The target is a bacterial DUF2442 domain-containing protein.

Target sequence: MKFHKVKDVSALSNLRLNIQFTNGTTKIYDVAPLMQRFSVFKILGDEALFRDVKVEQGGYGIVWNDDLDLSCDEL

Starting nanobody, numbered sequentially along the chain: DVQLQESGGGLVQAGGSLRLSCAASGSILNFYRMGWWRQAPGKEREFVARIFALSTITLADSVKGRFTISIDSAENTLALQMNRLKPEDTAVYYCFAQLDRKYWGQGTQVTVSS

All structures and binding effects here are a prediction model's estimates, not measurements.

Problem: Binder Arg33, in CDR1, forms salt bridges with target Asp69 and Glu74 and hydrogen-bonds to the Asp69 backbone. Is p.Arg33Leu predicted to harm or help the complex?

Solution: To harm it, so the starting design remains the reference. The model cannot place the variant confidently, probably because leucine offers the two carboxylates neither charge nor hydrogen bonds.

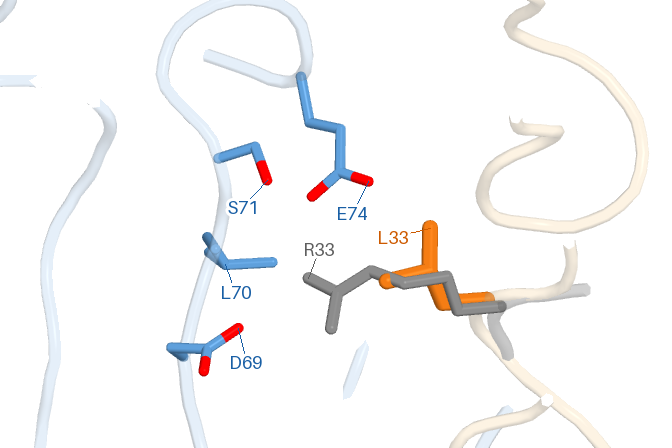
p.Arg33Leu near target Asp69 and Glu74, with the old side chain gray, the new one orange and target residues blue. In every panel, a dashed line is a polar contact in that particular model; the discussion ignores those that don't recur across predictions.

Problem: Binder Phe31 grazes target Phe38, and Arg33 holds its salt bridges. In CDR2, Phe52 packs against target Leu34, Leu70 and Glu74, while Thr58 packs against and hydrogen-bonds to target Asp73. Does p.Phe31Leu + p.Arg33Tyr + p.Phe52Leu + p.Thr58Phe strengthen or weaken the modelled complex?

Solution: It weakens it, leaving no reliable pose. Losing a charge, a hydroxyl and aromatic surface could each contribute.

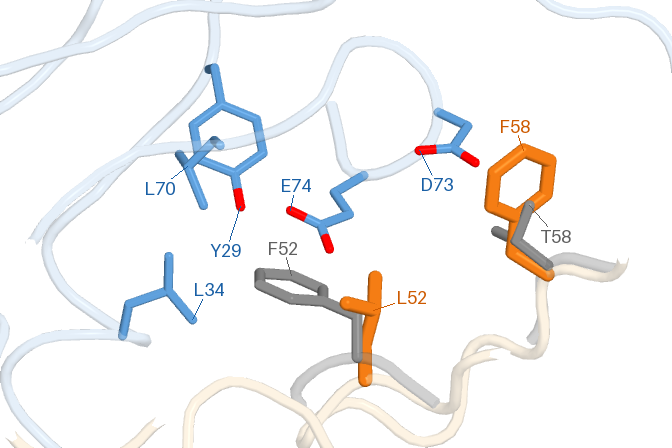
p.Thr58Phe and p.Phe52Leu overlaid on the reference pose, near target Leu34, Leu70 and Asp73.

Problem: Binder Arg33 pairs with the target's acids, and Leu54 in CDR2 rests on target Phe38. Would p.Arg33Leu + p.Leu54Gly be expected to bind more weakly or more strongly than the reference?

Solution: More weakly, most likely, and its placement is uncertain. Since p.Arg33Leu is unfavorable alone, this says little about glycine.

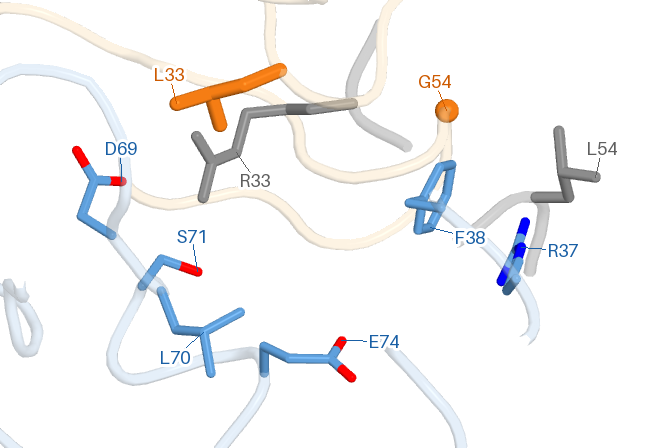
p.Arg33Leu and p.Leu54Gly near target Phe38, Asp69 and Glu74.

Problem: Binder Tyr32 packs against target Phe38, Val40 and Phe41 and hydrogen-bonds to the target's Asp67 backbone. Binder Arg50 forms salt bridges with target Asp73 and Glu74, Ala53 meets target Phe38, and Thr58 meets target Asp73. Does p.Tyr32Ala + p.Arg50Lys + p.Ala53Arg + p.Thr58Tyr hurt predicted binding?

Solution: Yes, it suffers, and no convincing pose emerges. Stripping the ring from a hydrophobic patch is a plausible cause, though the larger side chains at 53 and 58 may also crowd the interface.

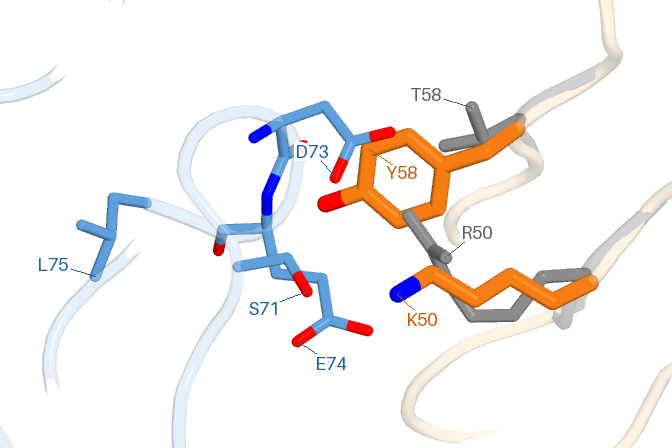
p.Thr58Tyr and p.Arg50Lys overlaid on the reference pose, near target Asp73 and Glu74.

Problem: Binder Tyr32 lies on the target's hydrophobic patch, and Leu99 in CDR3 brushes target Val40. Does p.Tyr32Phe + p.Leu99Ser improve modelled complementarity?

Solution: Yes, predicted binding improves, and this variant becomes the reference. Phe32 still packs against target Phe38, Val40 and Phe41, and Ser99 still brushes Val40. The hydrogen bond to target Asp67 disappears, as does binder Thr58's packing on target Asp73. The ring apparently matters more than its hydroxyl, but the contacts do not explain the gain, and neither substitution is isolated.

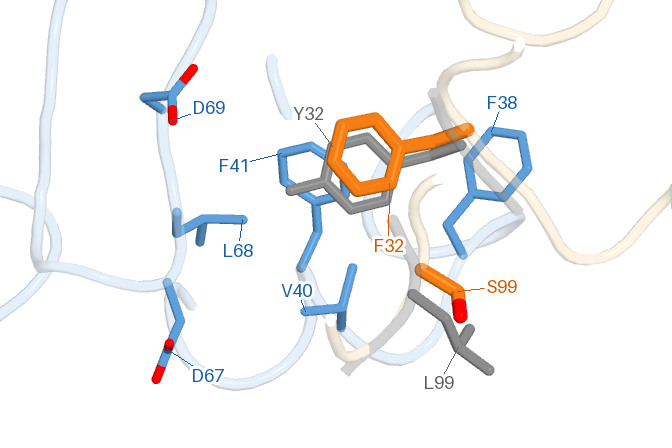
p.Tyr32Phe and p.Leu99Ser near target Phe38, Val40, Phe41 and Asp67.

Problem: Binder Asn30, in CDR1, only skims target Phe38. Is p.Asn30His predicted to be harmful or helpful?

Solution: Neither; it is roughly neutral and is not kept. His30 also skims Phe38, and binder Ala53 gains a backbone hydrogen bond to target Arg37. Position 30 seems too peripheral to matter much.

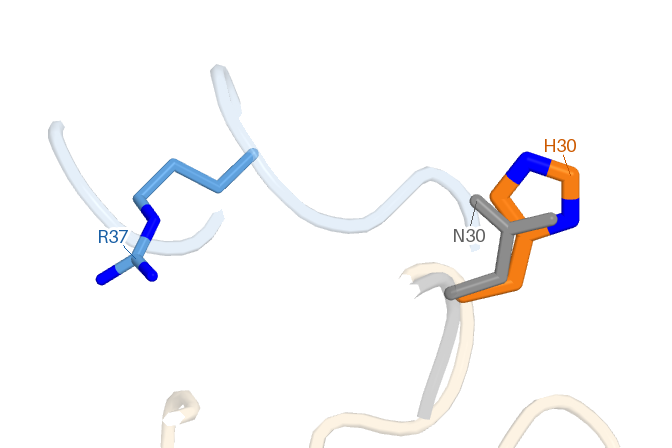
p.Asn30His near target Arg37.

Problem: Binder Phe32 and Phe52 supply aromatic packing and Arg33 supplies salt bridges, while Ile57 in CDR2 has no steady target contact. Does p.Phe32Leu + p.Arg33Lys + p.Phe52Ala + p.Ile57Asn strengthen or weaken the predicted complex?

Solution: It weakens it greatly, and the pose becomes uncertain. Both rings are gone, and lysine, though positive, may not reproduce arginine's spread of hydrogen bonds.

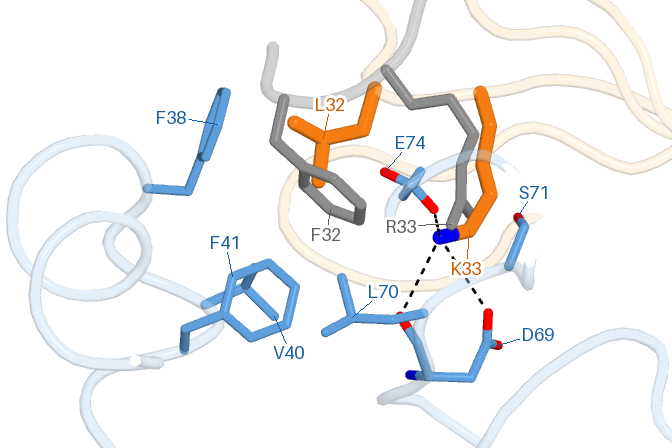
p.Arg33Lys and p.Phe32Leu near target Phe38, Phe41, Asp69 and Glu74.

Problem: Binder Phe32 and Leu54 share target Phe38, Phe52 meets target Leu34 and Leu70, and Ile57 has no regular partner. Would p.Phe32Leu + p.Phe52Met + p.Leu54Met + p.Ile57Arg be expected to bind more weakly or more strongly?

Solution: Much more weakly, with no dependable placement. Arg33 survives and the packing positions stay hydrophobic, which suggests that flat ring shapes matter too, although the other substitutions could contribute.

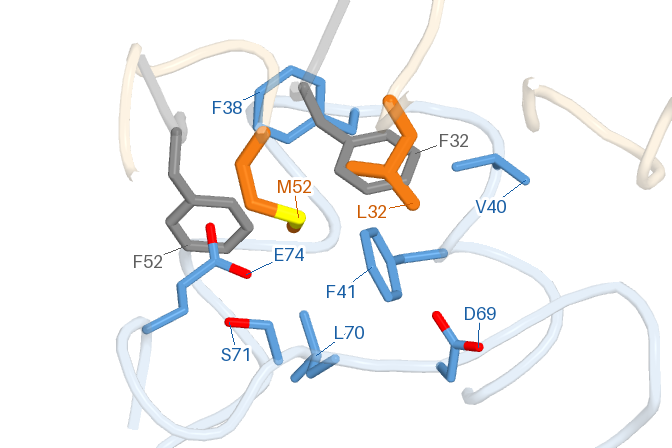
p.Phe32Leu and p.Phe52Met near target Phe38, Phe41 and Leu70.

Problem: Binder Leu29, in CDR1, makes a backbone hydrogen bond to target Arg37, and Ala53 now only grazes target Leu34 and Phe38. Binder Arg33 and Phe52 both reach target Glu74. Does p.Leu29Gln + p.Arg33Tyr + p.Phe52Tyr + p.Ala53Ser hurt predicted binding?

Solution: Yes, severely, and the model settles on no pose. Losing Arg33's charge may suffice, and a hydroxyl at 52 could sit poorly among the target's leucines.

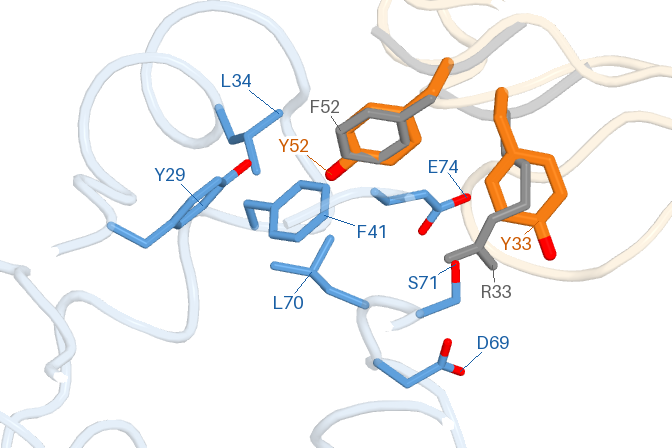
p.Phe52Tyr and p.Arg33Tyr overlaid on the reference pose, near target Leu34, Asp69 and Leu70.

Problem: Binder Asn30 and Phe31 lightly touch target Phe38, next to the packed Phe32 and salt-bridged Arg33. Does p.Asn30Phe + p.Phe31Ile + p.Phe32Pro + p.Arg33Tyr improve modelled complementarity?

Solution: No, predicted binding worsens sharply, without a credible pose. CDR1 loses both its packed ring and its charge, and proline may distort the loop.

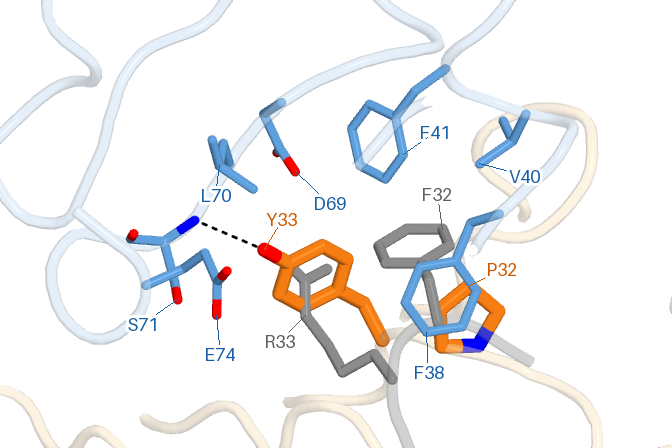
p.Arg33Tyr and p.Phe32Pro near target Phe38, Phe41, Asp69 and Glu74.

Problem: Binder Leu29 bonds to target Arg37, Phe32 covers the hydrophobic patch, Ala53 grazes target Leu34 and Phe38, and Ser99 grazes target Val40. Is p.Leu29Ser + p.Phe32Tyr + p.Ala53Gly + p.Ser99Leu predicted to harm or help?

Solution: To harm, by a wide margin, with the placement unresolved. Restoring the starting residues at 32 and 99 presumably surrenders the earlier gain, and glycine at 53 may loosen CDR2.

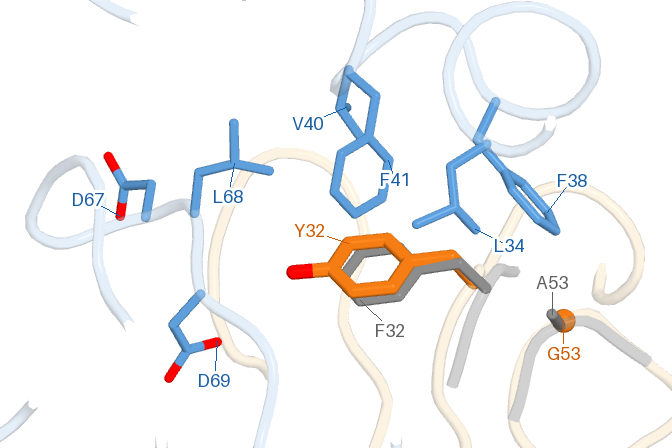
p.Phe32Tyr and p.Ala53Gly near target Leu34, Phe38 and Asp67.

Problem: Binder Leu29 makes its backbone bond to target Arg37, and Phe32 packs against target Phe38, Val40 and Phe41. Does p.Leu29Pro + p.Phe32Thr strengthen or weaken the modelled complex?

Solution: It weakens it greatly, and no trustworthy pose remains. Threonine is probably too small and polar for this patch, while proline may bend the loop.

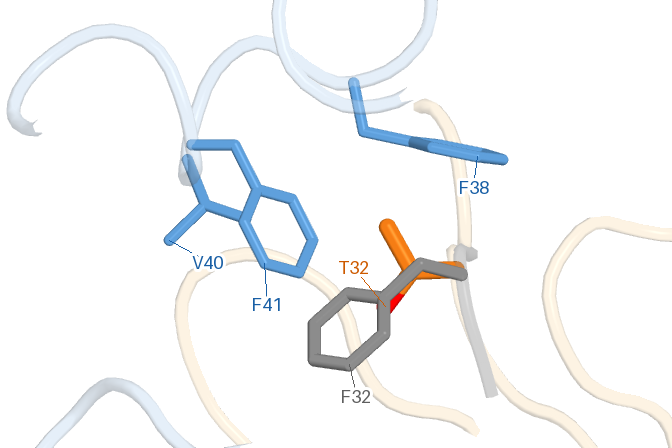
p.Phe32Thr overlaid on the reference pose, near target Phe38, Val40 and Phe41.

Problem: Binder Asn30 and Ser99 contact the target only lightly, Phe52 packs against target Leu34, Leu70 and Glu74, and Thr58 hydrogen-bonds to target Asp73. Would p.Asn30Ser + p.Phe52Leu + p.Thr58Ile + p.Ser99Asn be expected to bind more weakly or more strongly?

Solution: Far more weakly, most likely, and the pose is unclear. Phe32 and Arg33 are intact, so suspicion falls on the ring and hydroxyl removed from CDR2.

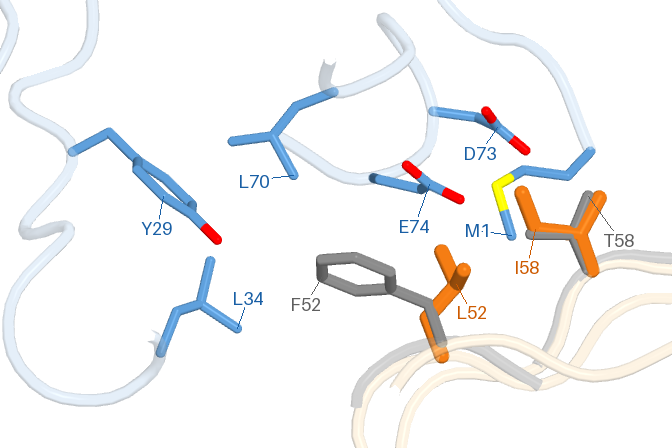
p.Phe52Leu and p.Thr58Ile overlaid on the reference pose, near target Leu34, Leu70 and Asp73.

Problem: Binder Phe52 lies against the target's leucines, and Thr58 bonds to target Asp73. Does p.Phe52Ile + p.Thr58Pro hurt predicted binding?

Solution: Yes, badly, and the variant cannot be placed with confidence. This narrows the damage to two CDR2 positions without separating them. Isoleucine probably fills the ring's space poorly, and proline cannot donate a hydrogen bond.

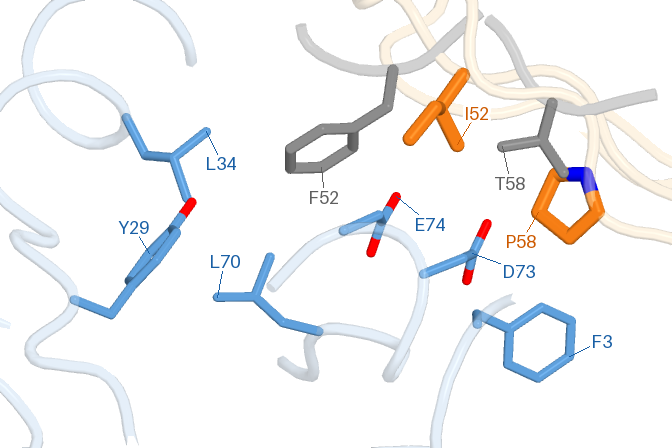
p.Phe52Ile and p.Thr58Pro near target Leu34, Leu70 and Asp73.

Problem: Binder Leu29 has its backbone bond to target Arg37, and Asn30 skims target Phe38. Does p.Leu29Lys + p.Asn30Leu improve modelled complementarity?

Solution: No, predicted binding is about the same, and the reference stands. Both new residues merely brush target Phe38. Binder Ala53 takes over the backbone bond to target Arg37, and Leu54 stops packing on Phe38. This edge appears to tolerate very different chemistries.

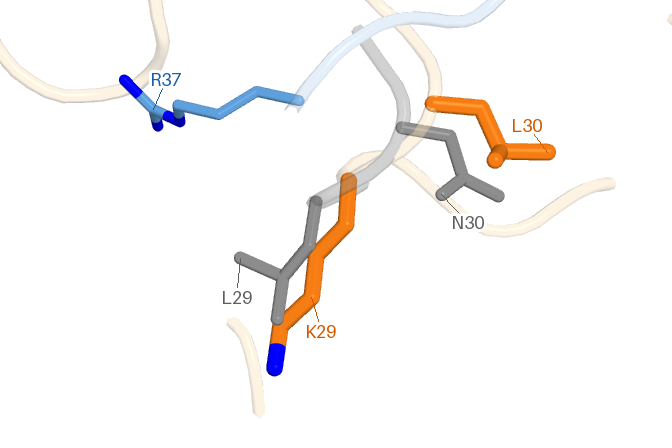
p.Leu29Lys and p.Asn30Leu near target Arg37.

Problem: Binder Leu29 engages target Arg37 through a backbone hydrogen bond. Is p.Leu29Ile alone predicted to be harmful or helpful?

Solution: Neither, and it is not carried forward. Ile29 grazes target Phe38, and the bond to target Arg37 again passes to binder Ala53, perhaps an even trade.

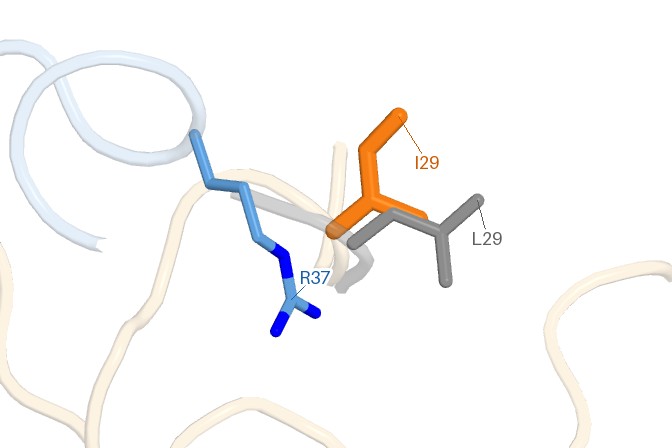
p.Leu29Ile near target Arg37.

Problem: Binder Asp100, in CDR3, makes a glancing contact with target Val40. Does p.Asp100Gly strengthen or weaken the predicted complex?

Solution: It strengthens it and becomes the reference. Gly100 lightly touches target Val40, Asp66 and Asp67, and binder Gln98 gains a hydrogen bond to the target's Asp67 backbone. Removing a carboxylate near two aspartates probably relieves repulsion, and glycine may let the loop settle closer.

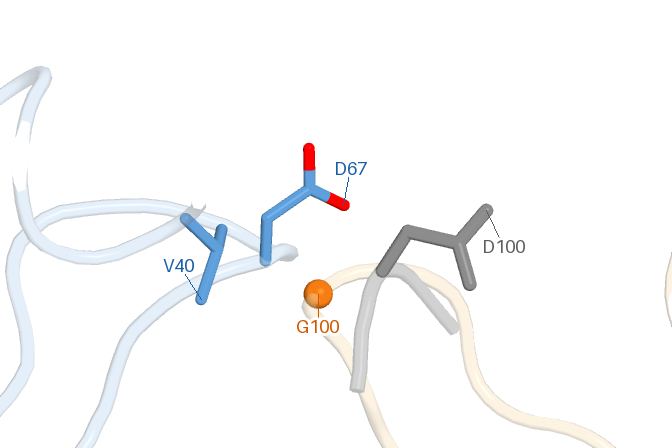
p.Asp100Gly near target Val40 and Asp67.

Problem: Binder Leu29 now just grazes target Phe38, on which Leu54 packs. In CDR2, Arg50 pairs with target Asp73 and Glu74, and Thr56 has no steady contact. Would p.Leu29Ser + p.Arg50Lys + p.Leu54Gly + p.Thr56Ile be expected to bind more weakly or more strongly?

Solution: More strongly, most likely, and all four substitutions are kept. Lys50 retains both salt bridges, packs against target Glu74 and adds a hydrogen bond to target Ser71. Binder Ser29 grazes target Phe38, Gly54 grazes target Arg37, Ile56 grazes target Asp73 and Glu74, and Thr58 packs on Asp73 again. Lysine may fit this acidic site better, but no substitution is isolated. Three of them appear in earlier unfavorable variants, so a poor combination need not condemn each member.

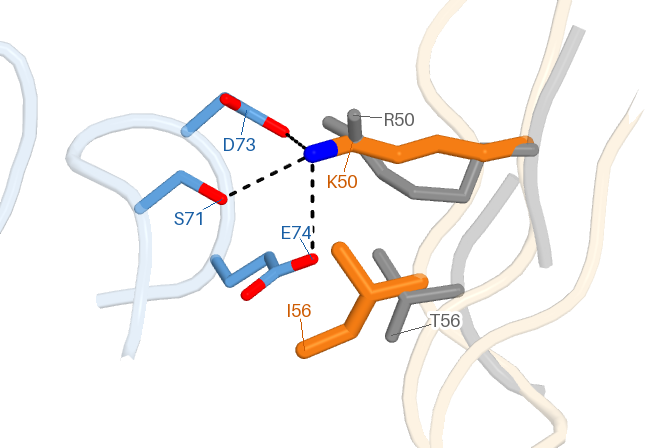
p.Arg50Lys and p.Thr56Ile near target Ser71, Asp73 and Glu74.

That variant is the best overall, predicted to bind far better than the start, with a confidently modelled interface. It carries p.Leu29Ser + p.Tyr32Phe + p.Arg50Lys + p.Leu54Gly + p.Thr56Ile + p.Leu99Ser + p.Asp100Gly.

Final sequence: DVQLQESGGGLVQAGGSLRLSCAASGSISNFFRMGWWRQAPGKEREFVAKIFAGSIITLADSVKGRFTISIDSAENTLALQMNRLKPEDTAVYYCFAQSGRKYWGQGTQVTVSS

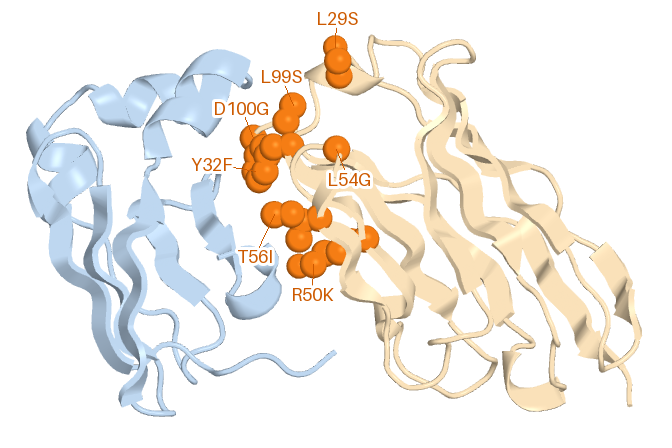
The whole final complex, with the target pale blue, the binder pale orange and side chains that differ from the start as orange spheres.

The predictions favor two aromatic anchors on the binder: Phe32 on target Phe38, Val40 and Phe41, and Phe52 on target Leu34, Leu70 and Glu74. They also favor positive charges facing the acids, with Arg33 at target Asp69 and Glu74 and Lys50 at target Asp73 and Glu74. Binder Thr58 hydrogen-bonds to target Asp73 and packs against it and Phe3, while the small Ala53 packs on target Phe38 and makes a backbone bond to target Arg37. Binder positions 29 and 30 are more permissive, and position 100 does better with glycine than with an acid.

They disfavor losing the charge at 33, the rings at 32 and 52, or the hydroxyl at 58, although only the first is tested alone.